# Designing a minibinder for the tautomerase YolI, residue by residue

Target, the putative tautomerase YolI from Bacteria: MPLLMIDTIRGQYDETELRRLMDAVQDAVVDAFGVPDTDRYQILTQHEPFELVALDTGLGIQRSARLVIVRVTSKERPQDAKVALYRALARTLHERLGIQGNDLVVSITENGDADWSFGQGEAQFLTGAL
Starting binder, an 85-residue minibinder: VSTDPDDLRARHARYLRARRRYRRGLRRAQRLLRENLASPAGRSPAGRARSAALRRDIRIYRYELREVAYSLREVRAKMRENGLS

In silico complex, binder last:
């Protein structure tokens, strides 16, 4: 079960493009992780330009204003699935939105069964409902 | 959840790719664990830590394969309901 935060710079994408971005991100997650169709939790945030800063970590990767940061909170995934996610995101966002690989940043935070509640004040991975 | 035929086929293909990747990863992790346990270096503190990491990976792969199997059953049922094969 992944929770996705998708961060963009305001003015770079219209609503139609943002909806396409959210769909493309979900398709990449399904491709890499194989999550069920009901496992879609996304938060899209458009930031003023000064509010979103990404340099290159010394790698020589030049960012533009079309920068997209995808933050993933997920239970444990194998390393190869994480690498597959980075590749699937880069490919899918480029194919559907023309987003260059130099403008995509992805970070994954892993958590456990006790770290989720999908409602009713219950931890559904702990109760066995999930 | 979309029942459009092209969307269902695309989802099915994605699940098959994820399953294939997880199966390969599981087989690799199992082989590496066997090799490490059979090695004298595997009894060292570093070797024991490597075995623990490999056992964790195997547990995760098995969980993910179960999840993908559920996802495949669900999408295939929807494909049958919509006359797809």
């Amino acid at each position: 079960m992944p929770l996705l935060m998708i961060d963009t710079i305001r003015g770079q994408y219209d609503e139609t493009e943002l909806r396409r971005l959210m769909d493309a991100v979900q398709d990449a997650v399904v491709d890499a992780f194989g999550v069920p169709d009901t496992d879609r939790y996304q938060i899209l945030t458009q930031h003023e330009p000064f509010e979103l800063v990404a340099l290159d970590t010394g790698l020589g990767i030049q960012r533009s204003a079309r920068l997209v940061i995808v933050r993933v909170t997920s239970k444990e995934r194998p390393q190869d699935a994480k690498v597959a996610l980075y590749r699937a995101l880069a490919r899918t966002l480029h194919e559907r939105l023309g987003i260059q690989g130099n403008d995509l940043v992805v970070s994954i935070t892993e958590n456990g069964d006790a770290d989720w509640s999908f409602g009713q004040g219950e931890a559904q991975f702990l109760t066995g409902a999930l | 959840v979309s029942t459009d035929p092209d969307d269902l086929r695309a989802r099915h293909a994605r699940y098959l790719r994820a399953r294939r990747r997880y199966r390969r990863g599981l087989r690799r992790a199992q082989r590496l664990l066997r090799e490490n346990l059979a090695s004298p270096a595997g009894r060292s503190p570093a070797g024991r830590a490597r075995s623990a990491a490999l056992r964790r990976d195997i547990r995760i792969y098995r969980y993910e394969l179960r999840e993908v199997a559920y996802s495949l059953r669900e999408v295939r049922a929807k494909m049958r309901e919509n006359g797809l094969s």

The effects below are what a structure prediction model leads us to expect, and real binding may look different.

## The site

The binder lays two helices against the target. The surface beneath them mixes acids (Asp27, Asp31, Asp37, Asp80) with a nonpolar stretch running through Val30, Phe33, Gly34, Val35 and Pro36. A second patch, Glu76 to Pro78, lies alongside.

In the starting design, helix 1 of the binder brings a row of arginines to the acids, plus Tyr15 and Tyr22 for the nonpolar stretch. Helix 2 covers Glu76 to Pro78 with Arg56, Arg59, Ile60, Tyr61 and Glu64, then reaches the target's Gly34 through Val68 and Ser71. Val1, in the loop before helix 1, rests on the target's Asp37. Each mutant below is compared with the current lead, which at first is this starting design.

## Asp37, Gly34 and the arginines of helix 1

The first mutant is Lys78Asn, near the end of helix 2. Lys78 forms a salt bridge with the target's Asp37.

Computed binding goes down, and the lead stays as it was. Asn78 has no lasting contact with the target. Asparagine carries no charge, so the likely cost is the lost attraction to Asp37.

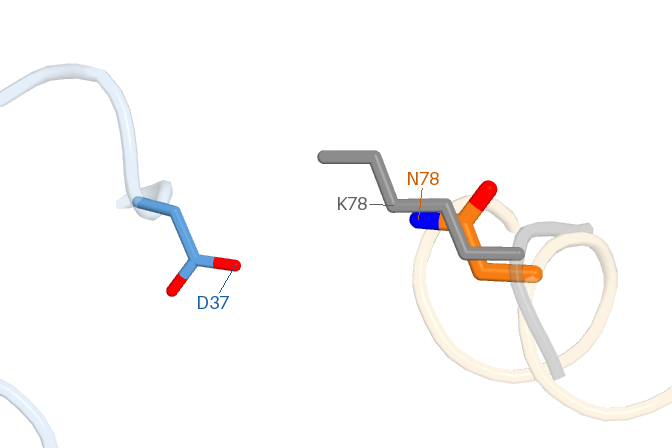
Lys78Asn, with the old side chain in gray, the new one in orange and the target's Asp37 in blue. Here and below, any dashes link polar atoms that lie close in one sampled model; some don't hold up in repeat predictions, and the text doesn't count them.

The next mutant pairs Arg21Val on helix 1 with Arg56Gln on helix 2. Arg21 hydrogen-bonds to the backbone of the target's Asp31 and Ala32 and lies against Asp80 and Ala84. Arg56 forms salt bridges with the target's Glu76 and Glu110.

A large predicted loss follows, so neither mutation is kept. The model finds no dependable placement for this mutant, so its new contacts can't be read. Both mutations remove a positive charge near target acids, which may be the problem, but the pair doesn't show which matters more.

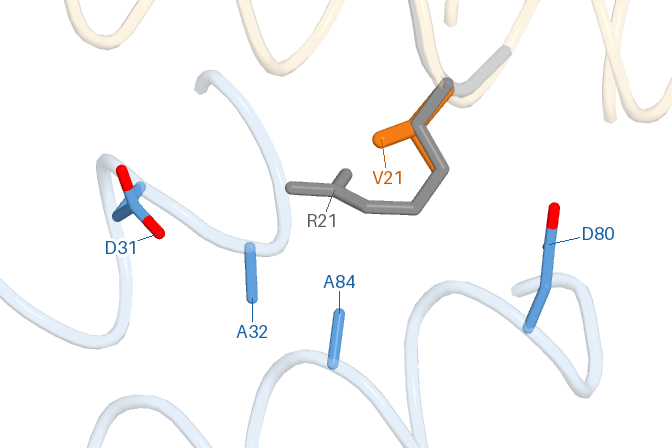
Arg21Val, laid onto the earlier design's pose, with the target's Asp31, Ala32, Asp80 and Ala84.

Val68Ile adds one carbon to a helix 2 side chain that sits against the target's Gly34.

This mutant is predicted to weaken binding, and Val68 stays. Ile68 still rests on Gly34, while Val1 loses its contact with Asp37. These contacts don't really explain the drop.

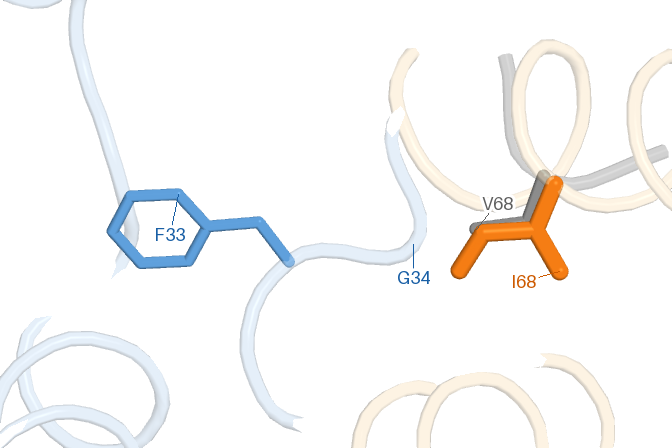
Val68Ile, with the target's Phe33 and Gly34.

The same position then takes a much larger side chain, Val68Trp, in place of the valine against Gly34.

It is expected to be a far weaker binder and is dropped. No trustworthy pose comes out, so the contacts are unknown. Tryptophan's bulk is the likely trouble where a small side chain sat close to the target.

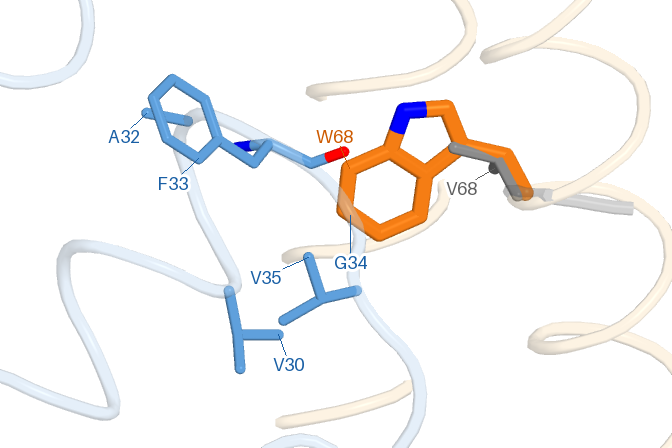
Val68Trp, laid onto the earlier design's pose, with the target's Val30, Ala32, Phe33, Gly34 and Val35.

A triple mutant combines Arg21Glu, Glu67Asp and Ser71Gly. Arg21 has the contacts described above, Glu67 only just reaches the target's Pro36, and Ser71 hydrogen-bonds to the backbone of Gly34.

Computed binding goes down sharply, and the lead is unchanged. Again the predicted placement is too uncertain to read. Glu21 would put a negative charge near Asp31 and Asp80, a plausible source of repulsion, though the three mutations aren't separated.

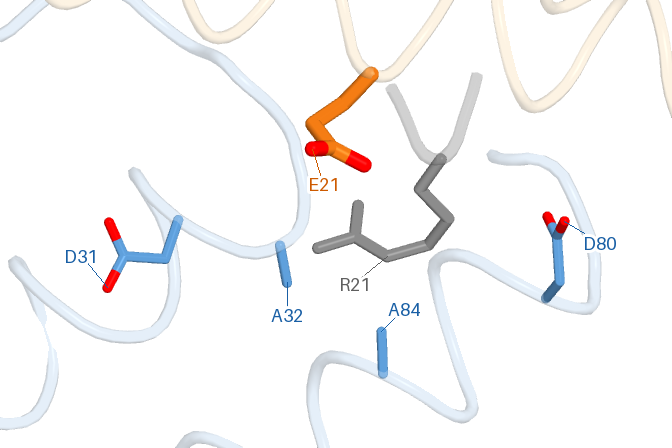
Arg21Glu, with the target's Asp31, Ala32, Asp80 and Ala84.

## Both helices around Phe33 to Asp37

Another triple mutant carries Ala18His, Val68Ala and Ser71Gly. Ala18 lightly touches the target's Val30, Asp31, Phe33 and Gly34. Val68 and Ser71 both meet Gly34, the latter through a hydrogen bond to its backbone.

The result is a predicted loss, and none of the three is carried forward. His18 now rests on Gly34, but Ala68 and Gly71 hold nothing steadily, and the binder shifts on the surface. Two side chains have been cut back at once, so lost contact around Gly34 is a reasonable suspect.

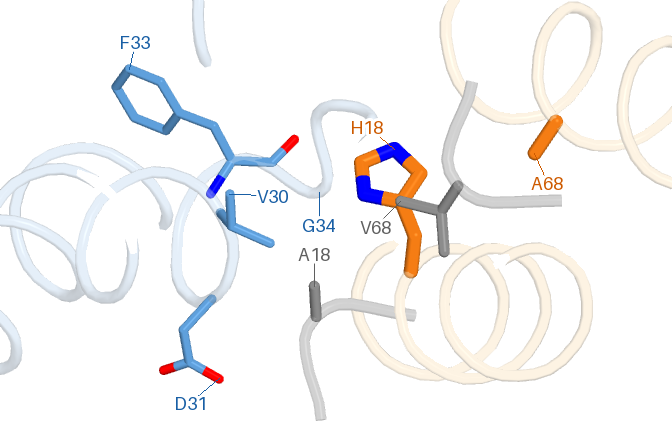
Ala18His and Val68Ala, with the target's Val30, Asp31, Phe33 and Gly34.

Arg17Lys and Arg56Tyr come together next. Arg17 forms a salt bridge with the target's Asp31, and Arg56 pairs with Glu76 and Glu110.

This double mutant is predicted to weaken binding severely, so both arginines stay. There is no reliable pose to inspect. Lys17 keeps its positive charge while Tyr56 loses one, which makes position 56 the likelier culprit, but that is unproven.

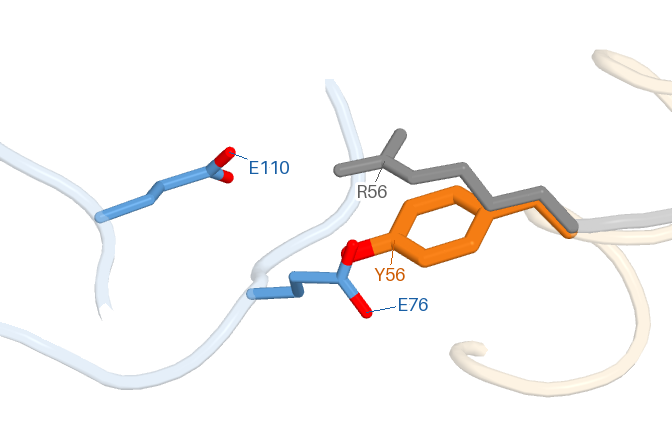
Arg56Tyr, laid onto the earlier design's pose, with the target's Glu76 and Glu110.

Two helix 1 positions change in Arg14Lys with Tyr22Met. Arg14 lies along the target's Asp27, Val30 and Asp31, has a salt bridge with Asp27, and sits near the like-charged Arg96. Tyr22 hydrogen-bonds to the backbone of Phe33 and covers Phe33, Pro78 and Ala81.

Computed binding goes down, and the lead holds. The binder shifts: Lys14 now pairs with Asp37, and Met22 rests on Gly34. Methionine has neither an aromatic ring nor a hydroxyl, so it may replace Tyr22 poorly.

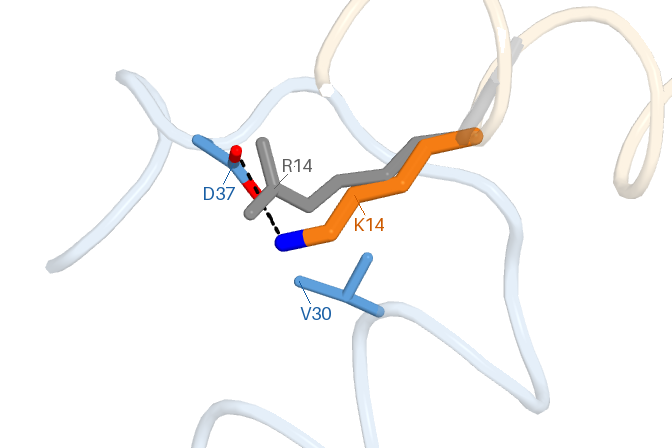
Arg14Lys, with the old binder laid onto the new pose and the target's Val30 and Asp37.

Gly25Val is joined with Val68Asn. Gly25 lightly touches the target's Asp80, and Val68 sits against Gly34.

It is expected to be a much weaker binder and goes no further. The model can't place it with confidence. Asparagine swaps a nonpolar side chain for a polar one at position 68, which may suit this spot less, but Val25 could equally be at fault.

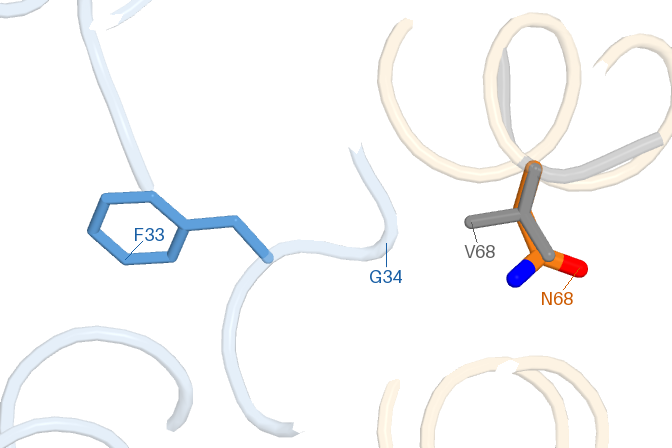
Val68Asn, laid onto the earlier design's pose, with the target's Phe33 and Gly34.

## Position 14, position 64 and the N-terminal loop

Arg14Lys now appears alone, in the original background. Arg14 has its salt bridge with the target's Asp27, its contacts with Val30 and Asp31, and Arg96 close by.

This time there is a predicted gain, and Lys14 becomes part of the current lead. Lys14 still lies on Val30 and Asp31 and near Arg96, but the salt bridge with Asp27 is gone. Glu64 picks up Pro78, while Val68 touches Gly34 less firmly. The contacts don't explain the improvement, though it does make Tyr22Met the likelier cause of the earlier double mutant's loss.

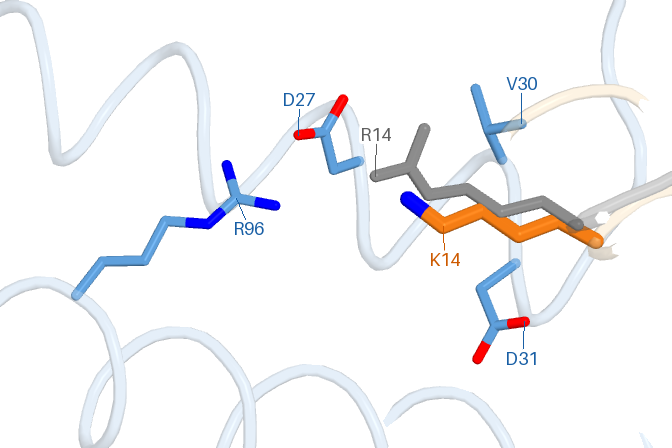
Arg14Lys, with the target's Asp27, Val30, Asp31 and Arg96.

Glu35Gln and Glu64Gln each replace an acid with its neutral amide. Glu35 has no steady contact with the target. Glu64 lies on the target's Arg77 and Pro78 and forms a salt bridge with Arg77.

Together they are predicted to strengthen binding, and both are carried forward. Gln64 stays on Arg77 and Pro78, with hydrogen bonds to Arg77 and to the backbone of Glu76. A neutral side chain may sit more easily beside the acidic Glu76. Gln35 still touches nothing steadily, but its share of the gain isn't isolated.

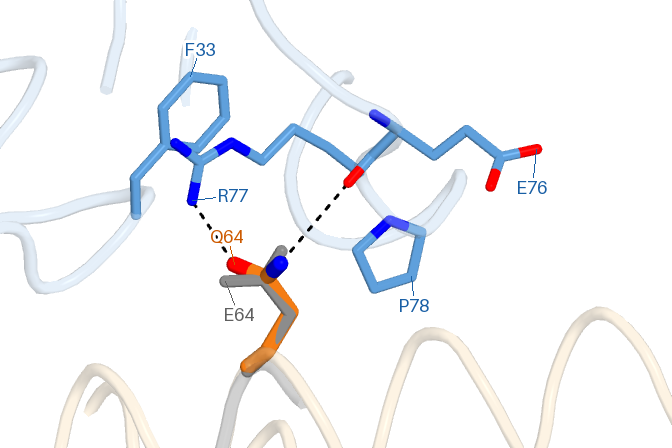
Glu64Gln, with the target's Phe33, Glu76, Arg77 and Pro78.

Val1Lys is combined with Lys14Arg, which restores the original residue at position 14. Val1 rests on the target's Asp37, and Lys14 lies on Val30 and Asp31 near Arg96.

The pair is expected to be a weaker binder, so the lead keeps Val1 and Lys14. Arg14 recovers its salt bridge with Asp27, yet Lys1 has no lasting contact. The loss of Val1's packing may outweigh what Arg14 regains.

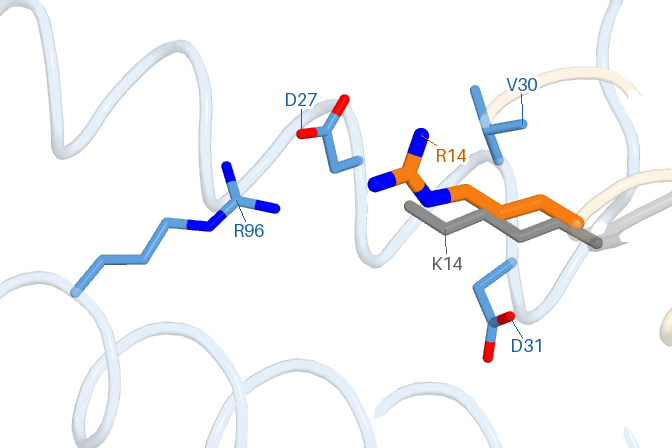
Lys14Arg, with the target's Asp27, Val30, Asp31 and Arg96.

Val1Ile and Arg17Asp come next. Val1 again sits on Asp37, and Arg17 forms its salt bridge with the target's Asp31.

A predicted loss follows, and neither is adopted. Ile1 keeps the contact with Asp37, whereas Asp17 has no steady partner, and Arg21 loses its hydrogen bond to the backbone of Ala32. An acid facing Asp31 is likely to be repelled, so Asp17 is the stronger suspect, though it isn't tested alone.

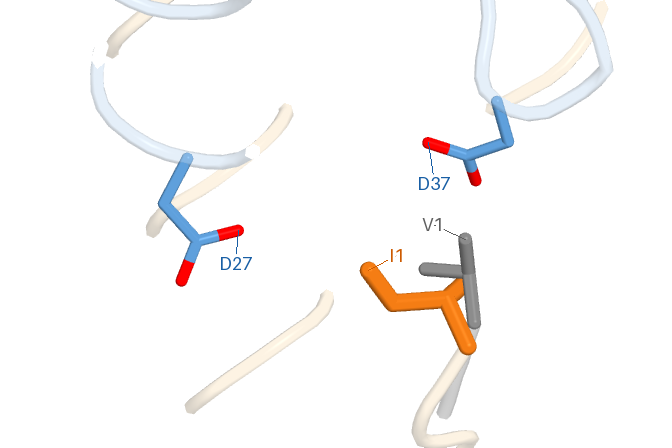
Val1Ile, with the target's Asp27 and Asp37.

## The end of helix 2, the loop and the Gly34 contact

Glu74Ile changes a helix 2 residue that only grazes the target's Pro36, Asp37 and Thr38.

Computed binding stays about level, and Glu74 remains in the lead. Ile74 grazes Pro36 and Asp37 in much the same way. A side chain this loosely engaged probably has little to gain or lose.

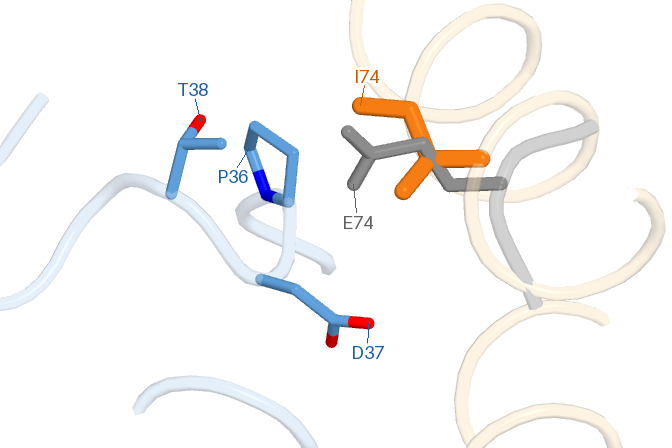
Glu74Ile, with the target's Pro36, Asp37 and Thr38.

Val1Lys is now tried by itself, replacing the valine that rests on Asp37.

Computed binding goes down, so Val1 stays. Lys1 only grazes Asp37 despite its opposite charge, and Arg21 loses its contact with Asp80. Position 1 seems to work through nonpolar packing more than through charge, and this mutation alone is enough to produce a loss.

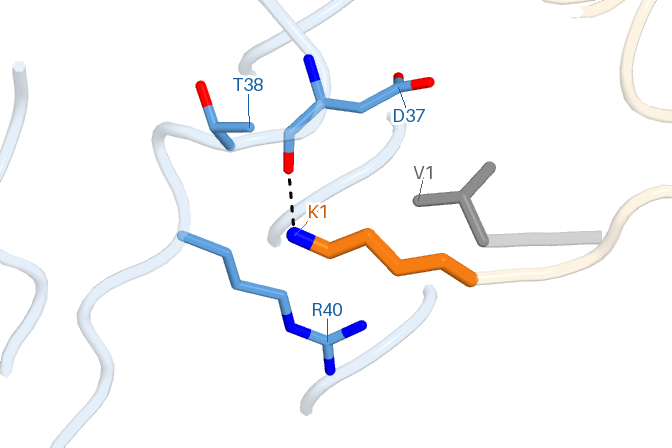
Val1Lys, with the target's Asp37, Thr38 and Arg40.

Val68Ile returns, now in a lead that carries Lys14, Gln35 and Gln64. Here Val68 touches the target's Gly34 only lightly.

The prediction is essentially unchanged, and the lead keeps Val68. Ile68 brushes Phe33 and Gly34. Gln64 gains a hydrogen bond to the backbone of Phe33 and Tyr22 reaches Asp80, but Arg21 loses contacts with Ala32 and Asp80. These gains and losses may roughly cancel.

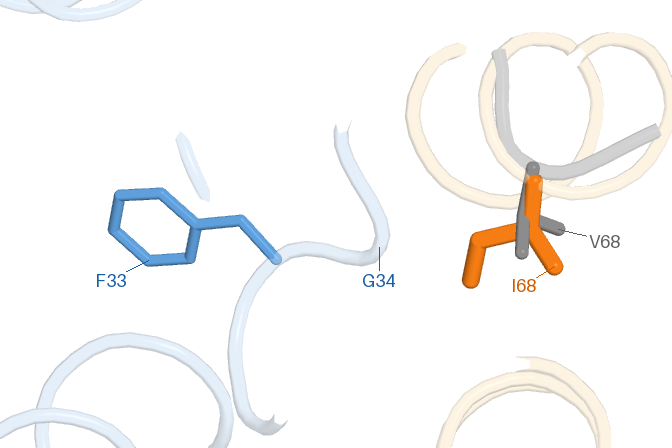
Val68Ile in the newer background, with the target's Phe33 and Gly34.

## Tyrosines, arginines and the acids of helix 1's footprint

Arg11Tyr alters a helix 1 residue that lies on the target's Val30 and Asp37 and forms a salt bridge with Asp37.

There is no real change in computed binding, and Arg11 stays. Tyr11 still covers Val30 and Asp37 and adds a hydrogen bond to Asp27. That bond and the aromatic ring may make up for the missing charge.

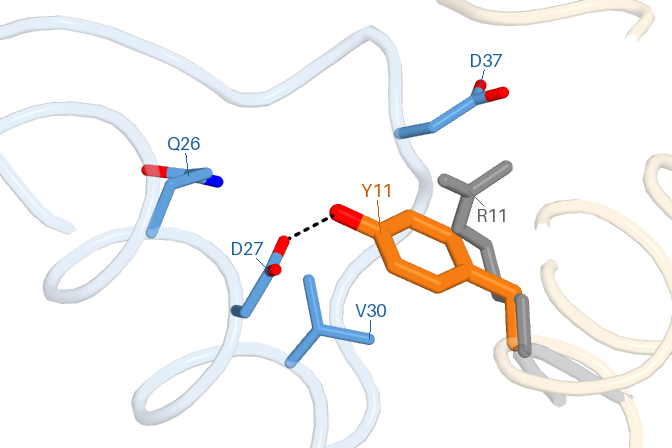
Arg11Tyr, with the target's Gln26, Asp27, Val30 and Asp37.

Tyr22Lys is paired with Tyr63Asn. Tyr22 covers Phe33, Pro78 and Ala81 and hydrogen-bonds to the backbone of Phe33. Tyr63, on helix 2, lies on the target's Lys75 and hydrogen-bonds to it.

The double mutant shows a large predicted loss and is set aside. Lys22 only skims Phe33 and Gly34, Asn63 holds nothing steadily, and the binder shifts. A charged, non-aromatic side chain is a likely poor fit for Tyr22's nonpolar surroundings, though Asn63 may contribute.

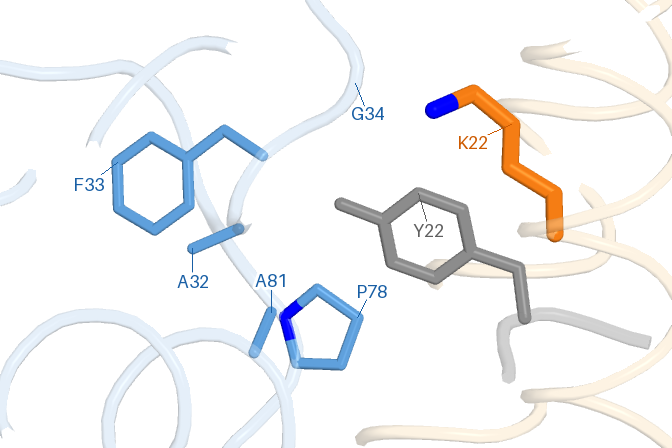
Tyr22Lys, with the target's Ala32, Phe33, Gly34, Pro78 and Ala81.

Lys14Arg, Tyr63Asp and Val68Ile are made together. Lys14 lies on Val30 and Asp31 near Arg96, Tyr63 has its contacts with Lys75, and Val68 lightly touches Gly34.

This triple mutant is predicted to be a stronger binder, and all three mutations enter the lead. Arg14 now forms salt bridges with both Asp27 and Asp31 and hydrogen-bonds to the backbone of Asp27. Ile68 rests firmly on Gly34, and Gln64 gains Phe33. Asp63 has no steady contact, and Arg17 gives up its salt bridge with Asp31. Arg14's pairing with two acids is a plausible source of the gain, but the three mutations aren't separated.

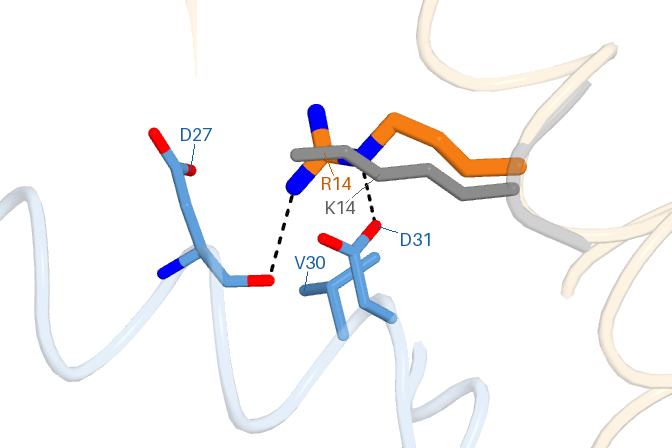
Lys14Arg, with the target's Asp27, Val30 and Asp31.

That triple mutant is the best design overall, and it is predicted to bind much more strongly than the start. Position 14 is back to its original arginine, so the differences that remain are Glu35Gln, Tyr63Asp, Glu64Gln and Val68Ile.

Final design: VSTDPDDLRARHARYLRARRRYRRGLRRAQRLLRQNLASPAGRSPAGRARSAALRRDIRIYRDQLREIAYSLREVRAKMRENGLS

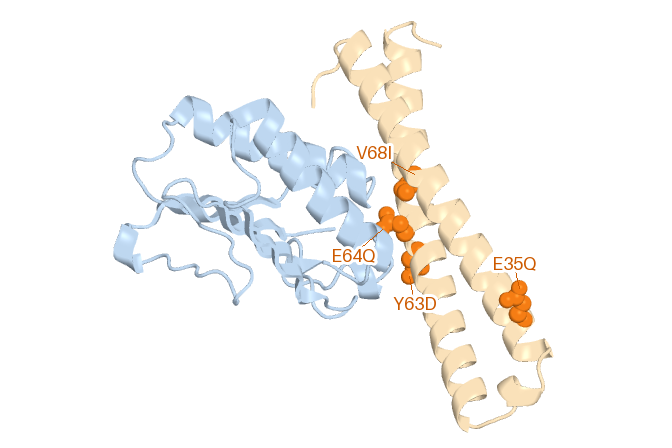
The whole final complex, with the target in pale blue, the binder in pale orange and the side chains that differ from the start as orange spheres.

## What this target wants from a binder

For the acids at 27, 31 and 37, the predictions favor basic side chains on the binder. Position 14 accepts lysine or arginine, and which does better seems to depend on the rest of the design. Lys78 is worth keeping for Asp37, while position 11 tolerates either arginine or tyrosine. At position 17, an acid looks risky, yet the best design manages without Arg17's salt bridge. Arg21 and Arg56 are best left alone for now: their replacements appear only in combinations with large predicted losses.

For the nonpolar stretch, Tyr22 looks important, since both methionine and lysine appear there in losing combinations. Position 1 favors a small nonpolar residue such as valine over lysine.

Against Gly34, position 68 favors valine or isoleucine, with isoleucine's value depending on the background. Tryptophan is the clear one to avoid; alanine and asparagine also look poor, but were only tried alongside other mutations. Ser71 is a sensible residue to retain, because glycine there appears only in losing combinations.

Along Glu76 to Pro78, Ile60 and Tyr61 supply packing in the best design, and a neutral, polar Gln64 is favored, though it arrived together with Gln35. Tyr63's contact with Lys75 seems dispensable, and position 74 matters little, at least for isoleucine.